Substitutions in a minibinder against ribosome-binding factor A

The target is ribosome-binding factor A from Thermodesulfovibrio yellowstonii.

Target sequence: MQPYKRAQRLKVLLKEEVAEIILHKIKDPRLGFITVTDVELSDDLRIAKVFISVLKTEDRQLTLQILNDAKGFVRSEIAKRLRIKIIPTFEFLFDESIDRGFRIDQLLKEIKKTSEEV

Starting binder sequence: PSLMELIEFLAQNMHTYSERTYLRLKEKRVEKYRDWLRANEPEKSEAEVEELGRRLNAAMDLILEEMRRQRQ

Every structure and binding outcome here comes from a computed prediction, not a measurement.

Q: What happens when the starting binder receives Arg29Gln in helix 2 and Ala58Glu in helix 3?

A: The modelled interface improves greatly, and this variant becomes the parent sequence. Gln29 keeps the arginine's contact with target Leu23 and its hydrogen bond to the backbone of target Ile34, while position 58 has no lasting contact either way. Elsewhere, binder Asn13 gains a hydrogen bond to target Ser53. The substituted residues' own contacts do not explain the gain.

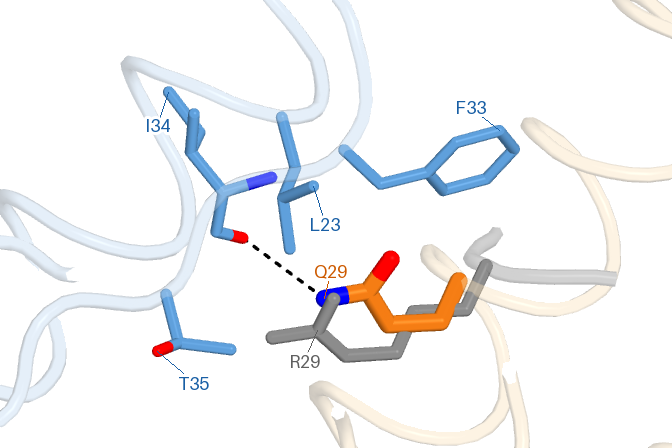
Arg29Gln, with the old side chain gray, the new one orange, and target Leu23, Phe33, Ile34 and Thr35 blue. The close-ups each come from a single predicted structure, whose polar contacts are dashed; the text goes by what most predictions agree on, which may be fewer bonds.

Q: How does the binder fare with Gln12Ile in helix 1 and Glu66Asp in helix 3?

A: Predicted affinity decreases, so the parent sequence stays. Gln12 only grazes target Asp99 and Ile104, whereas Ile12 rests against target Arg100. The shorter Asp66 keeps target Leu107 and trades contact with target Phe102 for a salt bridge to Arg103. Binder His15 also loses target Phe102. Either substitution could be responsible.

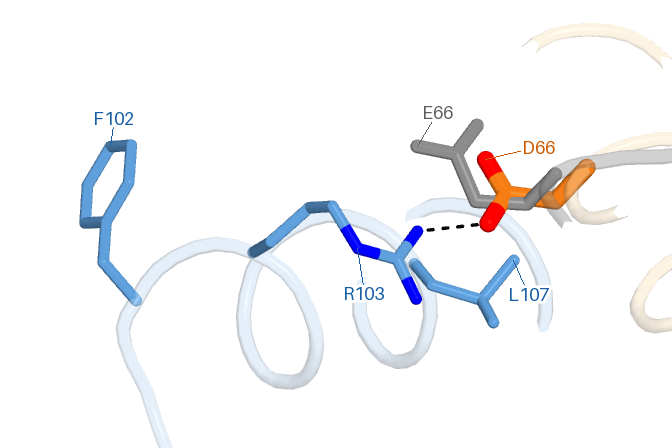
Glu66Asp beside target Phe102, Arg103 and Leu107.

Q: What follows from Phe9Ile in helix 1 together with Gln29Val?

A: The pair is predicted to be very harmful and is dropped. In the parent sequence, Phe9 lies across target Phe33, Ile34, Thr35, Ser53, Val54 and Leu55. The variant cannot be placed reliably on the target, so its contacts are unknown. Plausibly, isoleucine covers less of this patch, and valine cannot replace the side-chain hydrogen bond of Gln29.

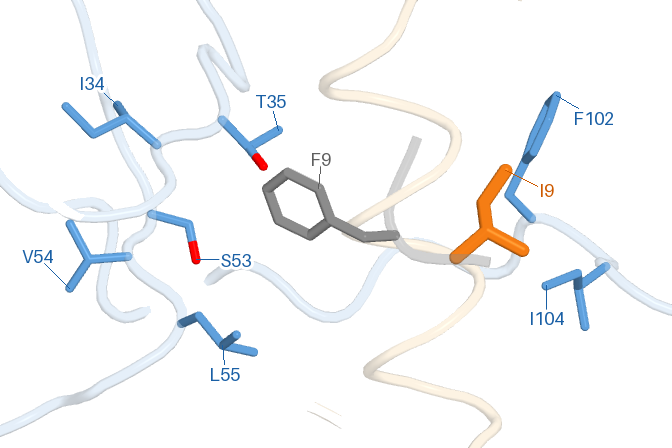
Phe9Ile with target residues including Ile34, Thr35, Ser53, Val54 and Leu55.

Q: What do Leu10Phe in helix 1 and Tyr17Phe in the following loop do?

A: Predicted affinity increases, and both substitutions join the parent sequence. Without the hydroxyl, residue 17 loses its hydrogen bond to the backbone of target Val36, but its ring now meets target Glu16, Ala19 and Val36 as well as Lys15. Position 10 merely shifts a glancing contact from target Thr35 to Phe33, and binder Arg24 gains a salt bridge to target Glu20. Better seating of the Phe17 ring is a likely reason, though neither substitution is tested alone.

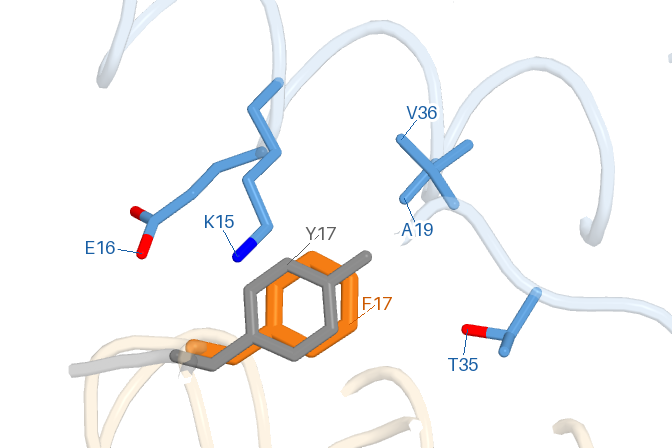
Tyr17Phe among target Lys15, Glu16, Ala19, Thr35 and Val36.

Q: What is the effect of Arg55Ser and Glu66Asp, both in helix 3?

A: The pair is predicted to be harmless but brings no gain, so it is not kept. Ser55 gives up the arginine's hydrogen bonds to target Ser115, and Asp66 again exchanges target Phe102 for a salt bridge to Arg103. Binder Gln70 loses its hydrogen bond to the backbone of target Arg103. The lost contacts may be dispensable, or the salt bridge may offset them.

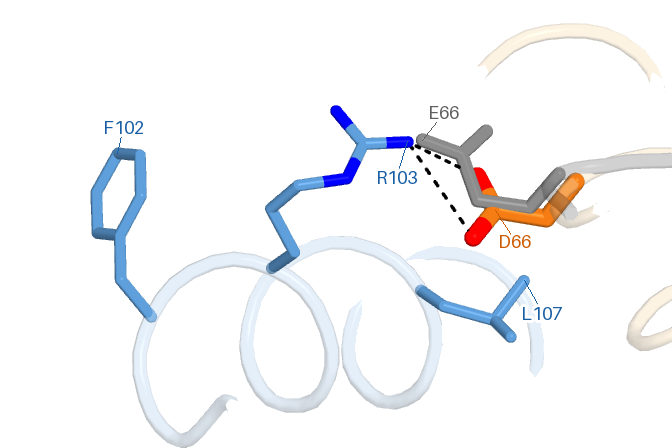
Glu66Asp with target Phe102, Arg103 and Leu107.

Q: How about Phe9Met with Gln70Ser, near the end of helix 3?

A: The modelled interface deteriorates sharply, and the parent sequence stands. Met9 reaches the same target residues as Phe9, though a flexible chain may fit them less snugly than a flat ring. Gln70 lies against target Phe102 and Arg103 and bonds to the latter's backbone, whereas the short Ser70 only brushes Phe102. Both changes may contribute.

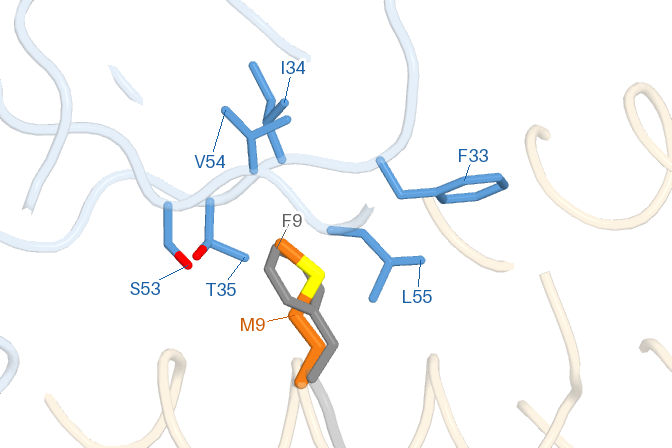
Phe9Met against target Phe33 to Thr35 and Ser53 to Leu55.

Q: What comes of Phe9Tyr combined with the loop substitution His15Phe?

A: The predicted effect is strongly negative, and neither is kept. Tyr9 retains the ring's contacts and adds hydrogen bonds to target Thr35 and the backbone of Ser53. Residue 15 moves from target Phe102 to Arg100, and binder Met4, Gln12 and Asn13 lose some packing. Burying a hydroxyl means stripping away its water, a cost the new bonds may not repay, but His15Phe could also be responsible.

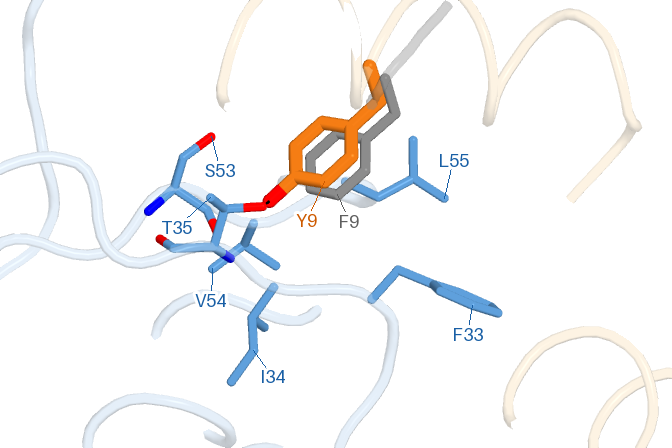
Phe9Tyr against target Phe33 to Thr35 and Ser53 to Leu55.

Q: What if helix 3 carries Arg55Pro and Glu66Ile?

A: Predicted affinity decreases greatly, so the variant is set aside. Pro55 loses the bonds to target Ser115, and Ile66 keeps target Leu107 but not Phe102. Similar losses are tolerated with Ser55 and Asp66, which suggests that proline disturbs the helix, that position 66 needs an acid near target Arg103, or both.

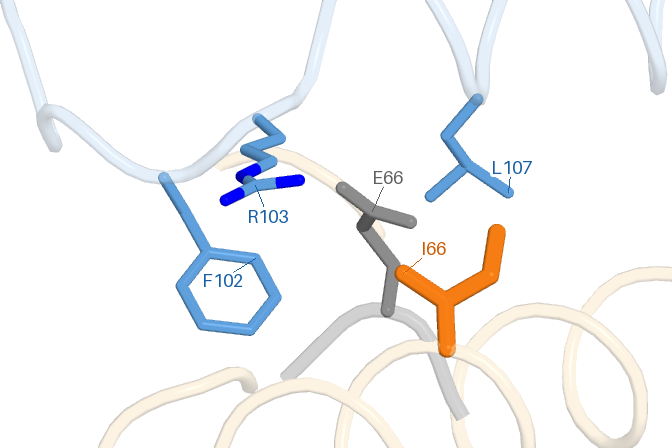
Glu66Ile beside target Phe102, Arg103 and Leu107.

Q: How do Glu5Leu in helix 1 and Gln29Phe affect the design?

A: Together they are predicted to be very harmful and are discarded. Glu5 makes only slight contact with target Leu55, while Gln29 bonds to the backbone of target Ile34. No dependable bound arrangement emerges for the variant. A bulky ring unable to make that bond is a reasonable suspect, but there are no new contacts to confirm it.

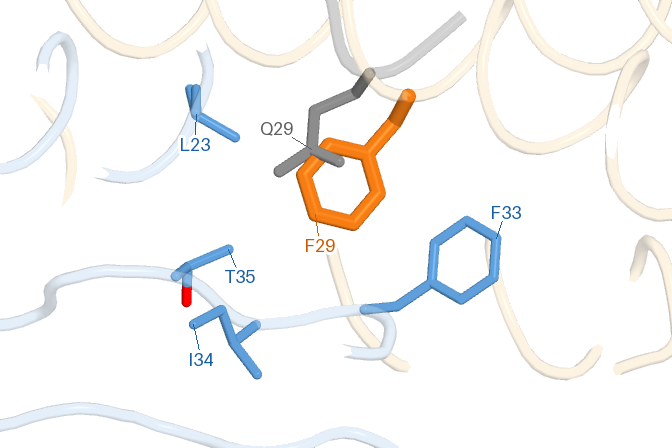
Gln29Phe with target Leu23, Phe33, Ile34 and Thr35.

Q: What results from Phe17Tyr plus Gln70Arg?

A: The modelled interface deteriorates greatly, leaving the parent sequence unchanged. Tyr17 recovers its bond to the backbone of target Val36 but loses packing against target Glu16 and Val36. Arg70 keeps the backbone bond to target Arg103, while its packing shifts from that residue to target Ile104. Poorer ring seating or a positive charge near target Arg103 could explain the result.

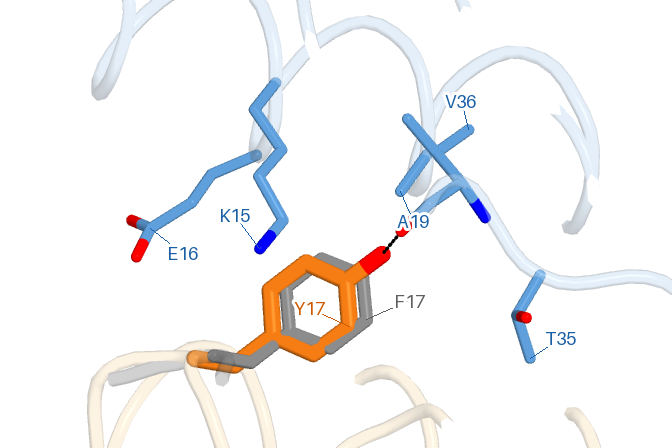
Phe17Tyr among target Lys15, Glu16, Ala19, Thr35 and Val36.

Q: Where does Phe9Tyr lead when paired with Thr21Val in helix 2?

A: It leads to a large decrease in predicted affinity, and the pair is dropped. Tyr9 again bonds to target Thr35 and Ser53, though it no longer packs against Thr35. Valine resembles threonine in shape and still touches target Glu16, but has no hydroxyl to bond with that carboxylate. Either the added or the removed hydroxyl may be costly.

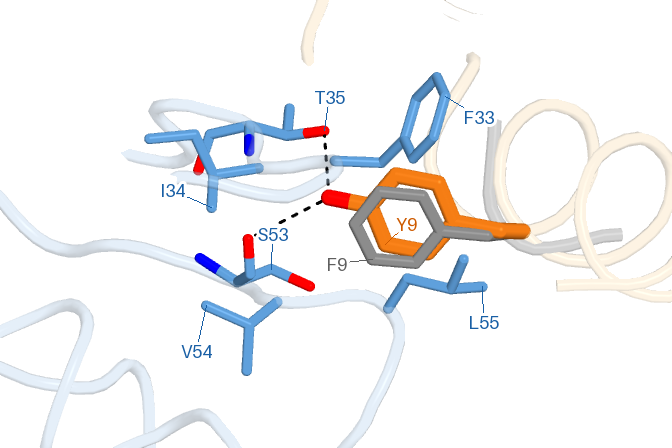
Phe9Tyr with target Phe33 to Thr35 and Ser53 to Leu55.

Q: What happens with Thr21Ile and Trp36Tyr, both in helix 2?

A: The predicted effect is strongly negative, so the parent sequence remains. Ile21 touches target Glu16 without the threonine's hydrogen bond, and Tyr36 meets target Phe33 as the larger tryptophan does. Both variants that remove the Thr21 hydroxyl fare badly, suggesting that its bond matters, although each carries another substitution.

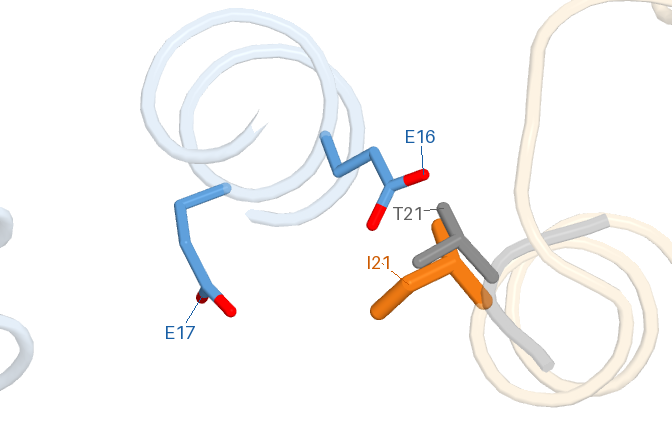
Thr21Ile beside target Glu16 and Glu17.

Q: How does the design respond to Phe17Ile with Arg24His in helix 2?

A: Predicted affinity decreases steeply, and neither is retained. Ile17 touches only target Thr35, leaving the site the ring occupies. His24, shorter than arginine and mostly uncharged, loses the salt bridge to target Glu20. The binder probably suffers from losing both aromatic packing and charge pairing along the same target helix.

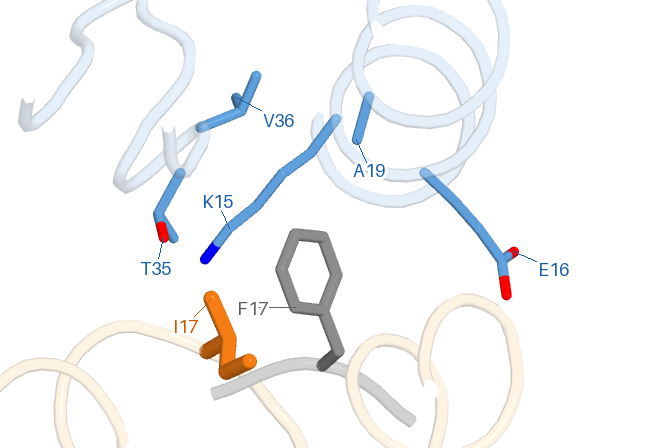
Phe17Ile among target Lys15, Glu16, Ala19, Thr35 and Val36.

Q: What about Glu8Ile in helix 1 alongside Phe17Tyr?

A: This variant is predicted to be very harmful and is not kept. Glu8 rests on target Leu108, which Ile8 scarcely reaches despite being more hydrophobic. Tyr17 gains target Thr35 and the Val36 backbone bond but again loses packing against target Glu16 and Val36. Binder Ala11 and Gln12 both lose target Ile104, hinting that helix 1 sits less well.

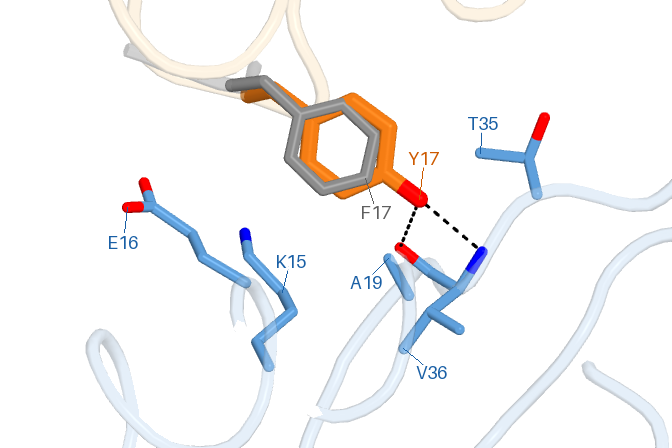
Phe17Tyr with target Lys15, Glu16, Ala19, Thr35 and Val36.

Q: What do Leu6Val and Phe10Asp do in helix 1?

A: The modelled interface deteriorates, and the parent sequence stays. Val6 preserves the contact with target Phe33, while Asp10 loses the ring's faint touch on it. Binder Met14, Phe17 and Gln29 lose target Thr35, Val36 and Leu23, respectively. The effect may be indirect, with a charge at a formerly hydrophobic position unsettling the binder.

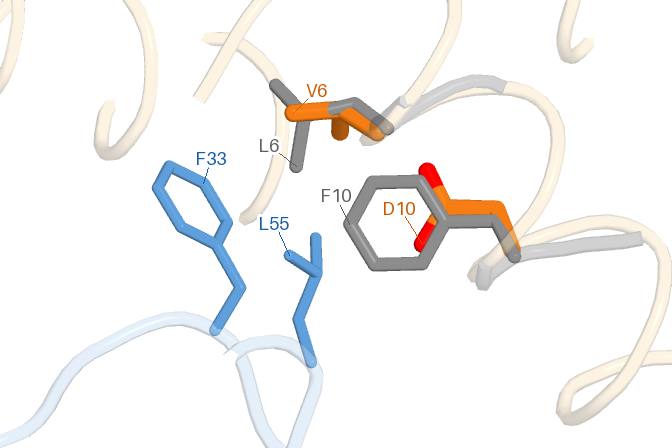
Leu6Val and Phe10Asp with target Phe33 and Leu55.

Q: How does Phe17Tyr fare with Met67Lys in helix 3?

A: The predicted effect is negative, so both are dropped. Tyr17 keeps target Glu16 this time but still swaps packing against target Val36 for a backbone bond. Lys67 touches target Phe102 as methionine does, while binder Glu66 loses that contact. Every return to tyrosine accompanies a decline, which supports a preference for Phe17 without isolating it.

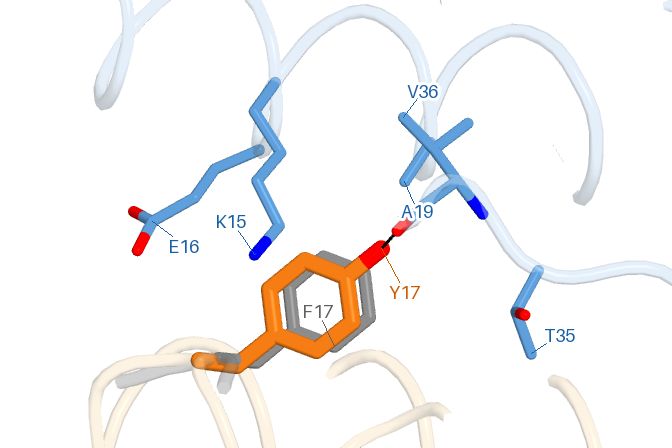
Phe17Tyr beside target Lys15, Glu16, Ala19, Thr35 and Val36.

Q: What follows from the loop substitution Ser18Thr together with Gln70Ile?

A: Predicted affinity decreases greatly, and the parent sequence is retained. Ser18 hydrogen-bonds to target Glu16 through its backbone and side chain, but Thr18 hardly meets it, perhaps because the extra methyl crowds the loop. Ile70 loses the glutamine's hold on target Phe102 and Arg103. Polar contacts thus disappear at both sites.

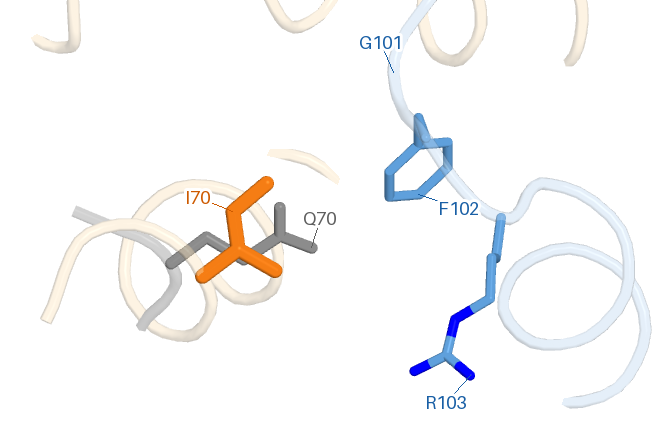
Gln70Ile with target Gly101, Phe102 and Arg103.

Q: What is the effect of Leu3Ser in helix 1 and Leu25His in helix 2?

A: The modelled interface deteriorates severely, and neither is kept. Ser3 loses only a marginal contact with target Ser115. His25 keeps target Ala19 and Leu23 but loses Glu20, while binder Phe17 loses packing against target Glu16 and Val36, and binder Ser18 loses its backbone bond to Glu16. A polar ring may suit this leucine site poorly and displace the neighbouring loop.

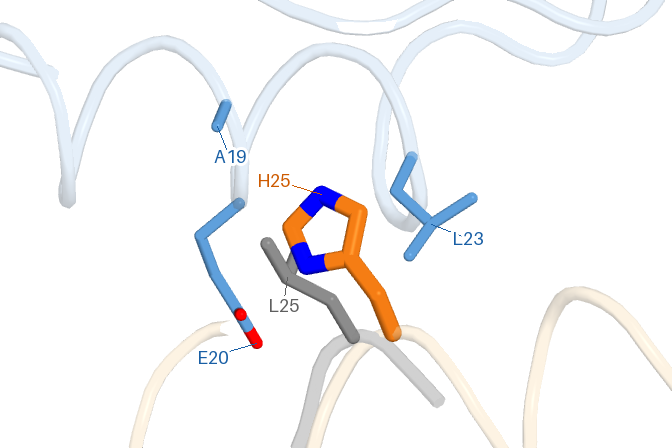
Leu25His beside target Ala19, Glu20 and Leu23.

The best design overall carries Leu10Phe, Tyr17Phe, Arg29Gln and Ala58Glu. Its interface is confidently modelled and predicted to be far better than that of the starting binder.

Final binder sequence: PSLMELIEFFAQNMHTFSERTYLRLKEKQVEKYRDWLRANEPEKSEAEVEELGRRLNEAMDLILEEMRRQRQ

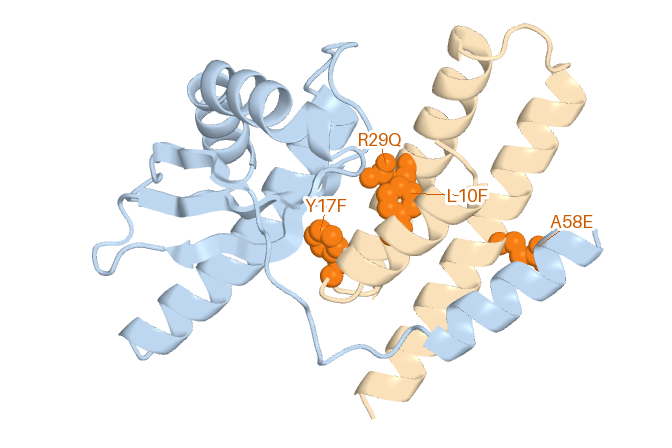
The final complex, with the target pale blue, the binder pale orange and the substituted side chains as orange spheres.

Because the substitutions come in pairs, the preferences at single positions are inferences. The predictions favor phenylalanine at binder position 9, across target Phe33 to Thr35 and Ser53 to Leu55, and at position 17, against target Lys15, Glu16, Ala19 and Val36. A nonpolar binder Leu25 suits target Ala19 and Leu23. Around this core they favor well-placed polar groups: binder Ser18 and Thr21 for target Glu16, binder Arg24 for target Glu20, and binder Gln29 and Gln70 for the backbones of target Ile34 and Arg103.

The predictions disfavor tyrosine or the tested nonaromatic residues at binder positions 9 and 17, hydrophobic replacements at 21, 29 and 70, aspartate at 10, histidine at 25 and proline at 55. Extra hydrogen bonds alone do not reliably raise predicted affinity against this target.